Target, an OmpR/PhoB-type domain-containing protein from Nitrobacteraceae, whose residues are written without a prefix: MSVDLLLPNEWAVRGAQRDVVAAFLDAPGGALSYPDLAALICPTAKPKSQIVIARRHVRELRAKLGHLGVAIHARWGEGYEMPAASREIIRDAIEKRLAA

Starting antibody, with heavy chain H: and light chain L: each numbered sequentially: VH: QVQLVETGGGLVQPGGSLRLSCEASEITFSGYLQTWVRQAPGKGLEWVSLILTDGTISLSDSLKGRFTVSRDNSKNTMNLEMNSLRAGDTAVYYCARGTYIGNSGKVVWGQGTTVTVSS VL: AIQLTQSPSSLSASVGDRVTITCQATHDNGADVNWYQQKPGKAPKLLIYDDNRFQTGVPSRFSGSGFGTTFTFTISSLQPEDIATYFCHQDPFPEEIFGPGTKVEIK

Every structure and every change in binding described here was computed, not measured.

What happens when four swaps go in together: glutamine in place of H:Ile101 in CDR-H3, methionine in place of L:Arg53 in CDR-L2, and, side by side in CDR-L3, tyrosine in place of L:Pro92 and tryptophan in place of L:Phe93?

Result: The quartet is predicted to impair binding severely, so the parent stays. There, L:Phe93 packs against the target's Tyr34, Ile51 and Gly77, and its backbone hydrogen-bonds to Arg55. L:Pro92 packs on Trp76 and pairs backbone to backbone with Gly77, L:Arg53 rests on His73, and H:Ile101 makes only light contact. The variant settles into no reliable pose, so its new contacts can't be read. The bulkier rings at 92 and 93 may be hard to fit.

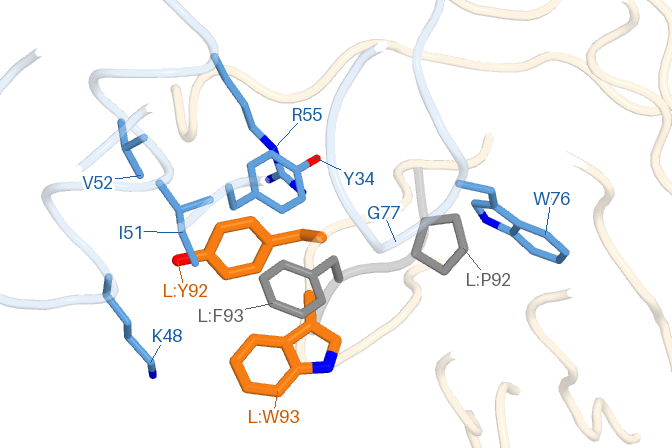
Tryptophan in place of L:Phe93 and tyrosine in place of L:Pro92, near Tyr34, Ile51, Arg55 and Trp76; the old side chains are gray, the new ones orange and the target blue. Here and below, any dashes link polar atoms that lie close in one sampled model; a bond that most other predictions lack is treated as absent in the text.

Can CDR-H3 take a methionine in place of H:Gly98?

Result: This single swap underperforms in silico by a wide margin, and the parent is kept. H:Gly98 only grazes the target's Trp76, and with methionine the model finds no dependable pose. Glycine has no side chain, so a likely problem is the added bulk beside a large aromatic residue.

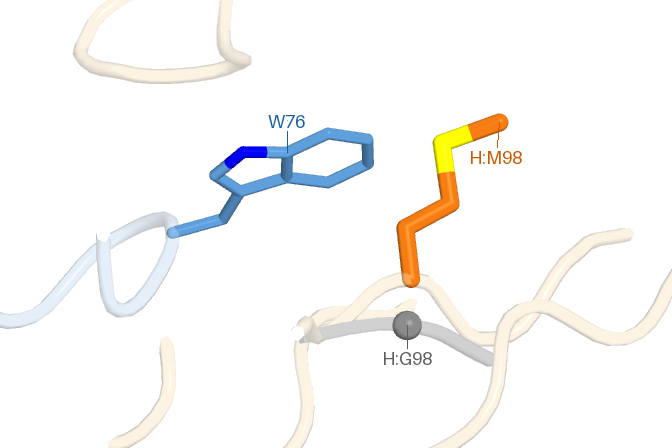
Methionine in place of H:Gly98, shown with Trp76.

What do two aromatic swaps in the light chain do: phenylalanine in place of L:Gly30 in CDR-L1 and tyrosine in place of L:Phe93 in CDR-L3?

Result: The pair is predicted to improve binding and becomes the new parent. L:Gly30 merely brushed the target's arginines, while L:Phe30 packs on Val52, Arg55, Arg56 and Arg59. L:Tyr93 keeps every contact L:Phe93 had. L:Arg53 also gains a hydrogen bond to His73, though L:Asp32 and L:Asp50 lose salt bridges with Arg59 and Arg62. The broad new aromatic contact probably helps, but the two swaps were not tested apart.

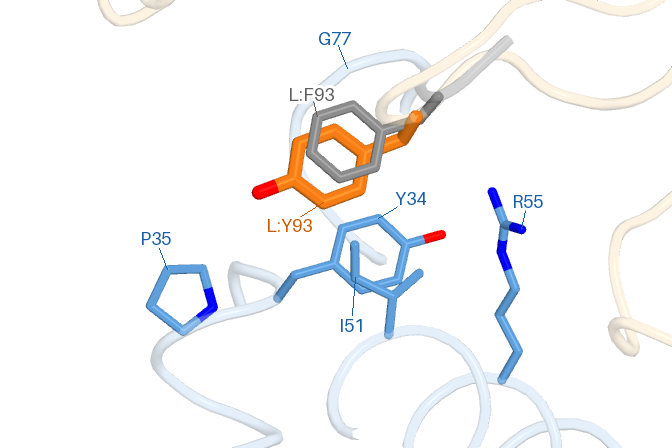
Tyrosine in place of L:Phe93, near Tyr34, Ile51, Arg55 and Gly77.

How does the antibody respond to two new arginines, one in place of H:Thr53 in CDR-H2 and one in place of L:Tyr93 in CDR-L3?

Result: The double swap is predicted to impair binding badly; the parent holds. On paper the contacts look good. H:Arg53 trades a hydrogen bond with the target's Glu78 for a salt bridge, and L:Arg93 keeps its predecessor's packing while its side chain adds a hydrogen bond to the backbone of Gly77. Against that, L:Pro92 loses its backbone pairing with Gly77. A positive charge at L:93, close to the target's Arg55, may be part of the cost.

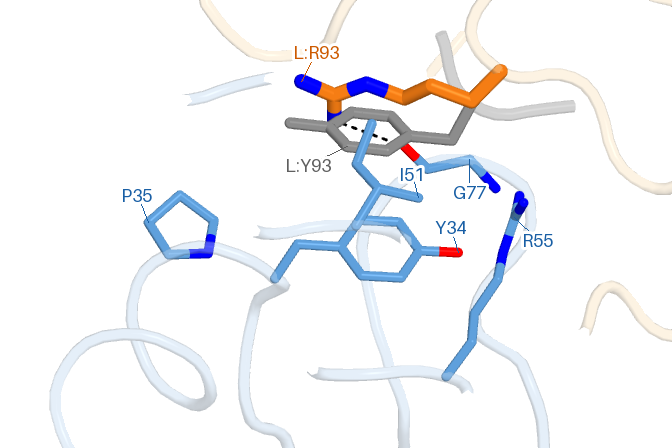
Arginine in place of L:Tyr93, near Tyr34, Ile51, Arg55 and Gly77.

What does aspartate in place of H:Gly102 do in CDR-H3?

Result: It outperforms the parent in silico and is carried forward. Because it was tested alone, the gain belongs to this swap. The contacts don't explain it: glycine and aspartate alike touch the target's His73 only lightly.

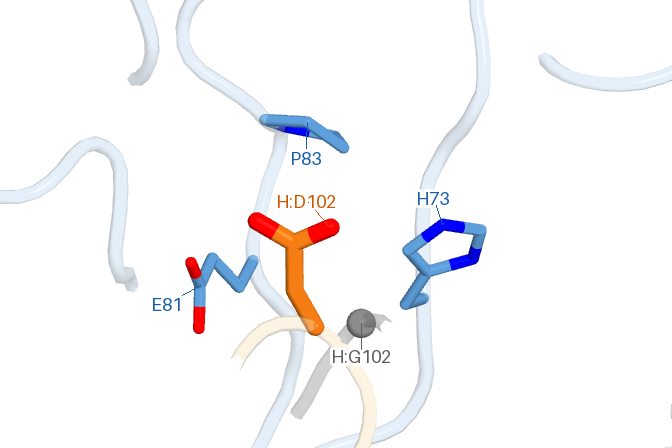
Aspartate in place of H:Gly102, near His73, Glu81 and Pro83.

What if four positions change at once, with threonine in place of H:Leu33 in CDR-H1, alanine in place of H:Tyr100 in CDR-H3, and valine in place of L:Phe30 and lysine in place of L:Ala31 in CDR-L1?

Result: Predicted binding drops sharply, and the parent is unchanged. H:Leu33 packs on the target's Trp76, where threonine has only a glancing touch. H:Tyr100 packs on Arg75, and alanine makes no lasting contact. L:Val30 reaches Arg55 and Arg59 but no longer Val52 or Arg56, and L:Lys31 sets a positive charge close to Arg55. Lost packing and like-charge repulsion are both plausible causes, and this round can't separate them.

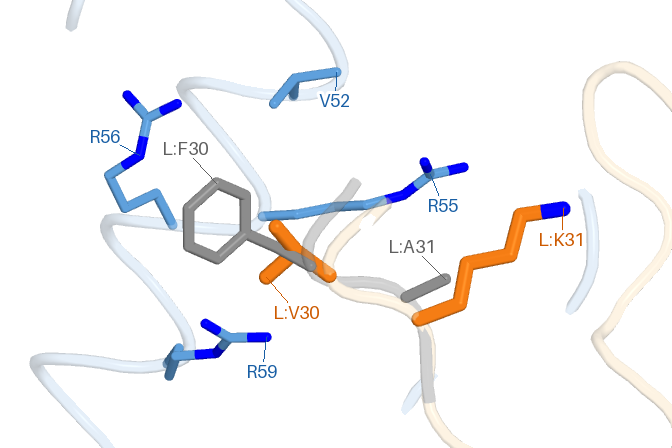
Valine in place of L:Phe30 and lysine in place of L:Ala31, near Val52, Arg55, Arg56 and Arg59.

How does a mostly polar set fare: aspartate in place of H:Tyr100 in CDR-H3, leucine in place of L:Asp50 in CDR-L2, and asparagine in place of L:Pro92 and glutamine in place of L:Tyr93 in CDR-L3?

Result: The set underperforms the parent by a large margin in silico and is dropped. H:Asp100 loses the packing on the target's Arg75. L:Leu50 does pack on Ala74, which L:Asp50 only brushed. L:Asn92 gives up Trp76 and Gly77 for a faint touch on Arg55, and L:Gln93 gives up Tyr34 and Ile51, keeping only Gly77. L:Glu96 picks up Trp76 as L:Asn34 and L:Leu46 let go of it. Swapping an aromatic ring for a polar chain at L:93 probably costs packing.

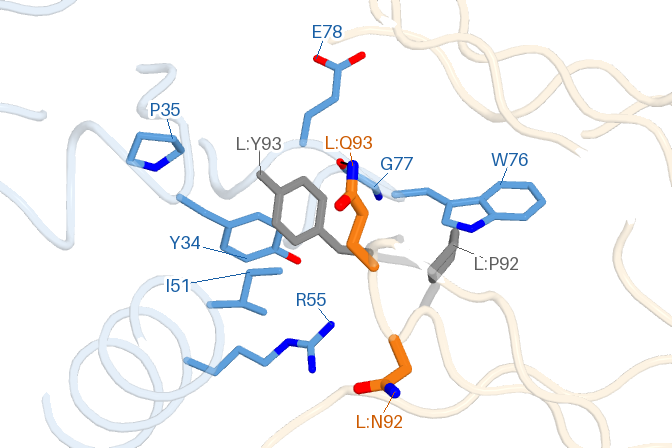
Glutamine in place of L:Tyr93 and asparagine in place of L:Pro92, near Tyr34, Ile51, Arg55, Trp76 and Gly77.

What follows from lysine in place of L:Asp32 in CDR-L1 together with glycine in place of L:Tyr93 in CDR-L3?

Result: The two swaps are predicted to impair binding, and the parent remains. L:Asp32 forms a salt bridge with the target's Arg62; lysine puts like charge there instead. L:Tyr93 packs on Tyr34, Ile51 and Gly77, while glycine leaves only weak touches. Charge repulsion and a missing ring both fit the result, in unknown shares.

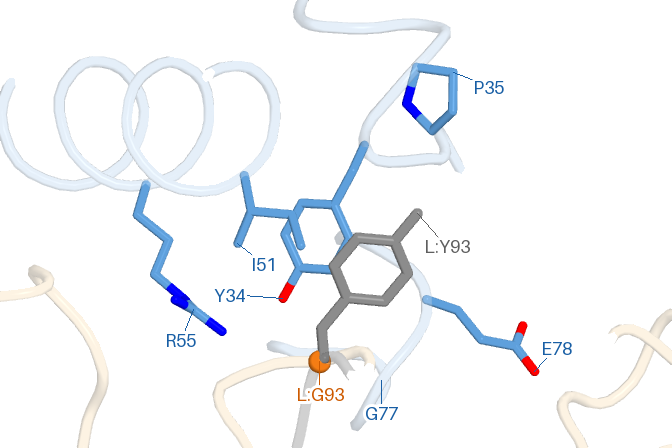
Glycine in place of L:Tyr93, near Tyr34, Ile51, Arg55 and Gly77.

Can the antibody absorb histidine in place of H:Tyr100 in CDR-H3, glycine in place of L:Phe30 and leucine in place of L:Ala31 in CDR-L1, and tyrosine in place of L:Arg53 in CDR-L2?

Result: Together they are predicted to weaken binding greatly, and none is carried forward. The parent has H:Tyr100 on the target's Arg75, L:Phe30 across Val52 and three arginines, L:Ala31 on Arg55, and L:Arg53 both packed on and hydrogen-bonded to His73. The variant has no trustworthy pose to compare. Removing the L:Phe30 ring is a likely loss, but the blame can't be divided.

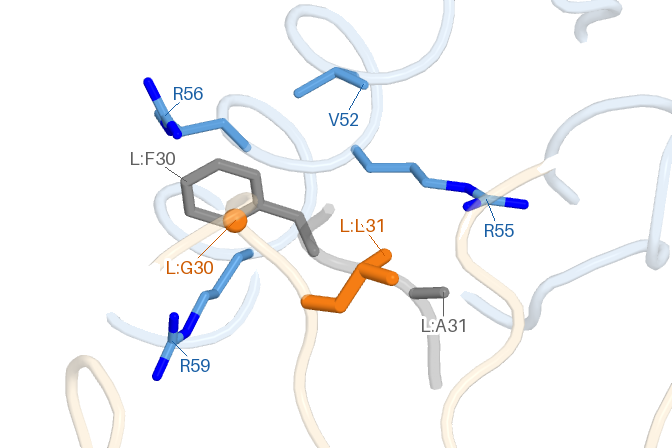
Glycine in place of L:Phe30 and leucine in place of L:Ala31, near Val52, Arg55, Arg56 and Arg59.

What does valine in place of L:Phe30 in CDR-L1 do on its own?

Result: This one swap is predicted to impair binding severely, so phenylalanine stays in the parent. L:Phe30 packs on the target's Val52, Arg55, Arg56 and Arg59; valine barely reaches Arg59. L:Asp28 also loses its salt bridge with Arg59, while L:Gln90 gains packing on Arg55. Valine is smaller and has no ring, so it probably can't cover the arginines as phenylalanine does.

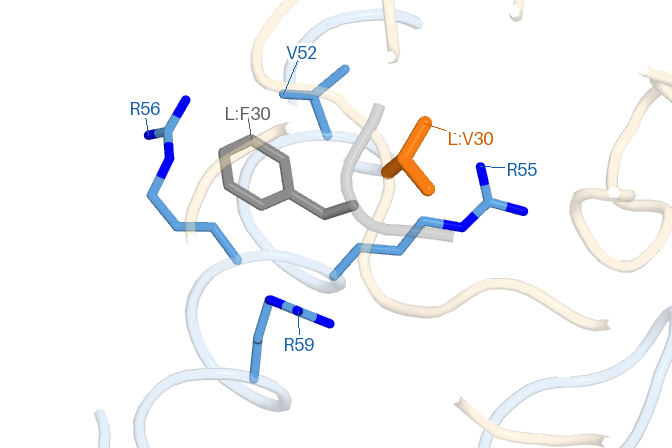
Valine in place of L:Phe30, near Val52, Arg55, Arg56 and Arg59.

How do these four combine: histidine in place of H:Tyr100 in CDR-H3, leucine in place of L:Ala31 in CDR-L1, and glycine in place of L:Pro92 and leucine in place of L:Pro94 in CDR-L3?

Result: The combination outperforms in silico and becomes the parent. H:His100 has no lasting contact, whereas tyrosine packed on the target's Arg75. L:Leu31 packs on Arg55 as alanine did, and L:Leu94 grazes Ile51. L:Gly92 gives up Trp76 and Gly77, but its backbone now hydrogen-bonds to Arg55. Elsewhere, H:Leu33 packs on Gly77, H:Thr53 pairs with it backbone to backbone, and the backbone of L:Asn29 bonds to Arg55. These new contacts may account for the gain, but no single swap can claim it.

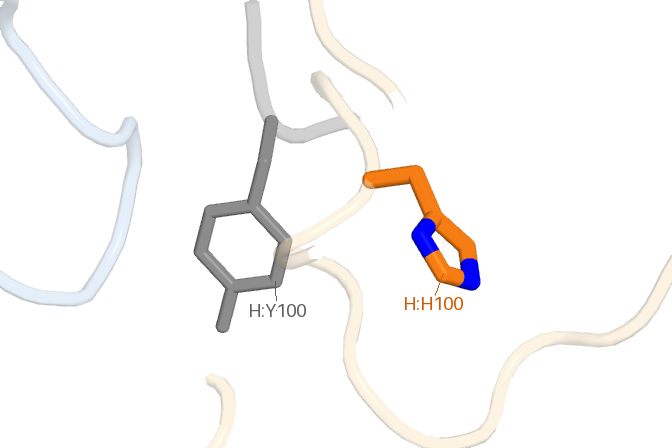
Histidine in place of H:Tyr100, with the old binder laid onto the new pose and no target residue close enough to be drawn.

Does CDR-H2 accept arginine in place of H:Thr53 when nothing else changes?

Result: The swap is predicted to impair binding, and the parent keeps its threonine. H:Thr53 holds the target's Gly77 twice, by backbone pairing and by a side-chain hydrogen bond to the glycine's backbone. Arginine packs on Glu78 instead. Contacts from H:Leu33 to Trp76, H:Ile101 to Arg75 and L:Gly92 to Arg55 also go, while L:Asp91 gains a bond to Gly77. The long, charged side chain probably suits this spot less well than a small polar one.

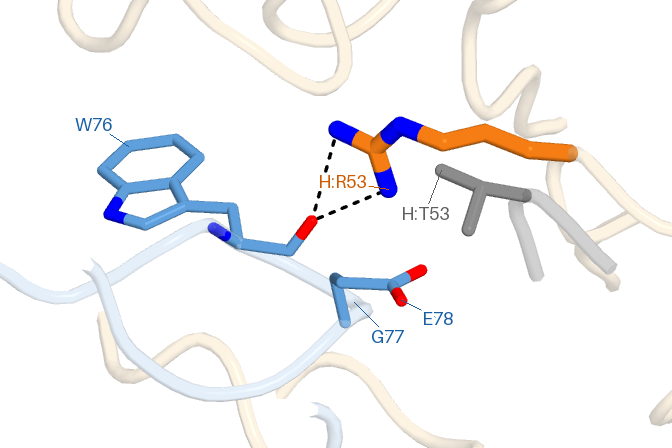
Arginine in place of H:Thr53, near Trp76, Gly77 and Glu78.

What becomes of serine in place of H:Val107 in CDR-H3, methionine in place of L:Phe30 in CDR-L1, threonine in place of L:Arg53 in CDR-L2 and arginine in place of L:Gly92 in CDR-L3?

Result: Computed binding falls steeply, and all four are set aside. In the parent, H:Val107 packs on the target's Trp76, L:Phe30 covers Val52 and the arginines, L:Arg53 holds His73, and the backbone of L:Gly92 bonds to Arg55. No firm pose emerges for the variant. An extra arginine near Arg55 could add repulsion, though any of the four might be at fault.

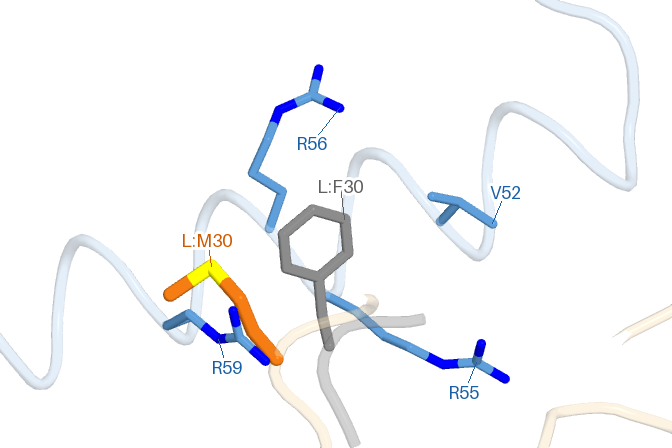
Methionine in place of L:Phe30, laid onto the earlier design's pose near Val52, Arg55, Arg56 and Arg59.

What does isoleucine in place of H:Thr99 change in CDR-H3?

Result: It underperforms the parent in silico and is not kept. Both side chains pack on the target's Trp76, so the direct contact explains little. The differences lie nearby: H:Leu33 and H:Thr53 lose their hold on Gly77, and L:Asp91 gains a hydrogen bond to that glycine's backbone. Isoleucine is bulkier than threonine, which may disturb the neighbouring loops.

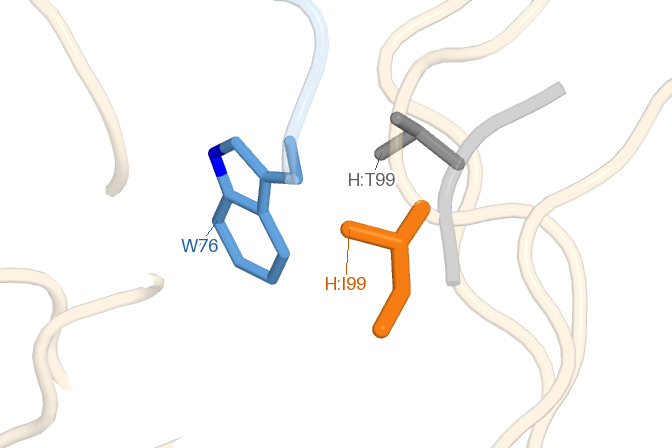
Isoleucine in place of H:Thr99, near Trp76.

How do two greasy swaps do: methionine in place of H:Val107 in CDR-H3 and leucine in place of L:Arg53 in CDR-L2?

Result: The pair is predicted to impair binding strongly, leaving the parent in place. H:Met107 still packs on the target's Trp76, but L:Leu53 loses both the packing and the hydrogen bond that L:Arg53 makes with His73. H:Thr53 moves its hydrogen bonds from Gly77 to Glu78, and H:Ile101 lets go of Arg75. Leucine can't hydrogen-bond through its side chain, a likely part of the loss.

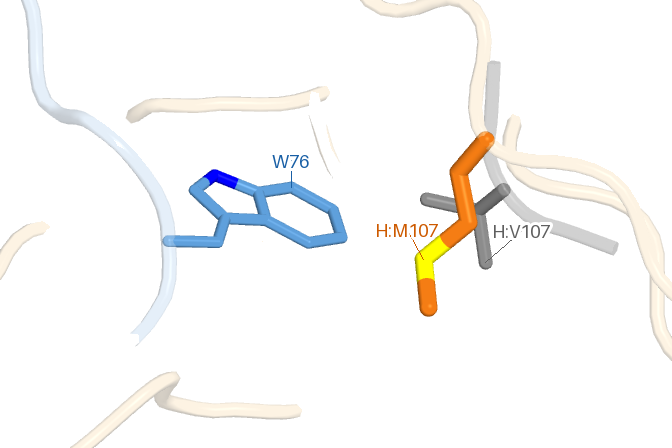
Methionine in place of H:Val107, near Trp76.

Can the light chain carry proline in place of L:Phe30 and arginine in place of L:Asn34 in CDR-L1, glycine in place of L:Asp51 in CDR-L2, and glutamate in place of L:Asp91 in CDR-L3?

Result: The four together are predicted to bind far less well, and the parent stands. It has L:Phe30 on the target's Val52 and arginines, and both L:Asn34 and L:Asp91 on Trp76; L:Asp51 has no steady contact. The variant's pose is too uncertain to interpret. Losing the ring at L:30 is one probable cause among several.

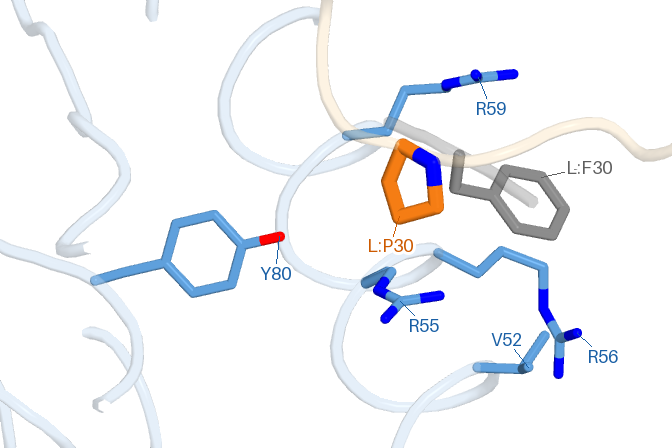
Proline in place of L:Phe30, laid onto the earlier design's pose near Val52, Arg55, Arg56 and Arg59.

What do serine in place of H:Thr53 in CDR-H2 and glutamate in place of H:Thr99 in CDR-H3 do together?

Result: The pair is predicted to impair binding, and the parent is retained. H:Ser53 hydrogen-bonds to the target's Glu78 rather than Gly77, and H:Glu99 barely meets Trp76, where threonine packs. H:His100 gains contacts with Arg75 and Trp76, but L:Tyr93 loses its packing on Gly77 and L:Gly92 its bond to Arg55. A charged side chain is probably a poorer partner for Trp76 than threonine.

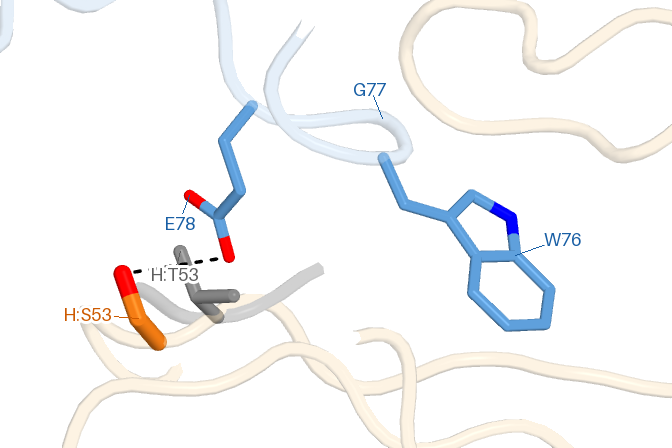
Serine in place of H:Thr53, near Trp76, Gly77 and Glu78.

The best design overall is the parent that has stood since H:His100, L:Leu31, L:Gly92 and L:Leu94 came in, and it also carries L:Phe30, L:Tyr93 and H:Asp102. It is predicted to bind far better than the starting antibody: VH: QVQLVETGGGLVQPGGSLRLSCEASEITFSGYLQTWVRQAPGKGLEWVSLILTDGTISLSDSLKGRFTVSRDNSKNTMNLEMNSLRAGDTAVYYCARGTHIDNSGKVVWGQGTTVTVSS VL: AIQLTQSPSSLSASVGDRVTITCQATHDNFLDVNWYQQKPGKAPKLLIYDDNRFQTGVPSRFSGSGFGTTFTFTISSLQPEDIATYFCHQDGYLEEIFGPGTKVEIK

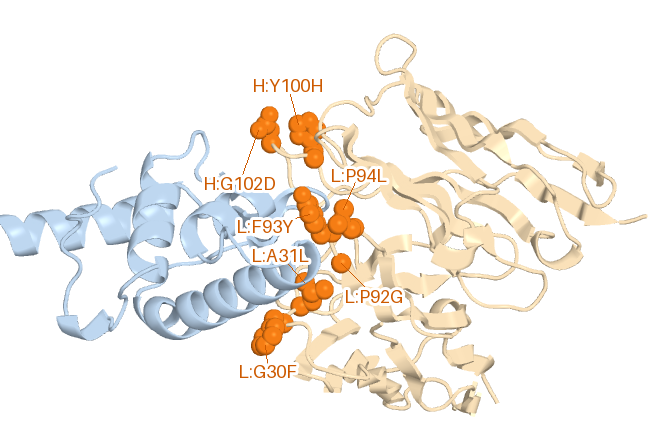
The whole final complex, with the target pale blue, the binder pale orange and the side chains that differ from the start as orange spheres.

What does this target want from a binder? The predictions favor, above all, an aromatic ring at L:30, lying over Val52 and the arginines at 55, 56 and 59. Valine alone there costs a great deal, and glycine, methionine and proline appear only in losing groups. L:93 also seems to want a ring, against Tyr34, Ile51 and Gly77: phenylalanine and tyrosine serve, while tryptophan, arginine, glutamine and glycine all sit in losing sets.

Around Trp76 and Gly77, the predictions favor a compact fit. Threonine at H:53 beats arginine directly, and threonine at H:99 beats isoleucine directly. Glycine at H:98 should not become methionine. H:Leu33 and H:Val107 supply greasy packing on Trp76, though their replacements were only tried in company. Arginine at L:53, which holds His73, is worth keeping on similar, less certain grounds.

With so many arginines on the target, acidic residues such as L:Asp28 make sensible partners, and added positive charge at L:31, L:32, L:92 or L:93 looks risky, though it was never tested alone there. Aspartate at H:102 is favored for reasons the contacts don't show. The gain from H:His100, L:Leu31, L:Gly92 and L:Leu94 belongs to the group until each is tried alone.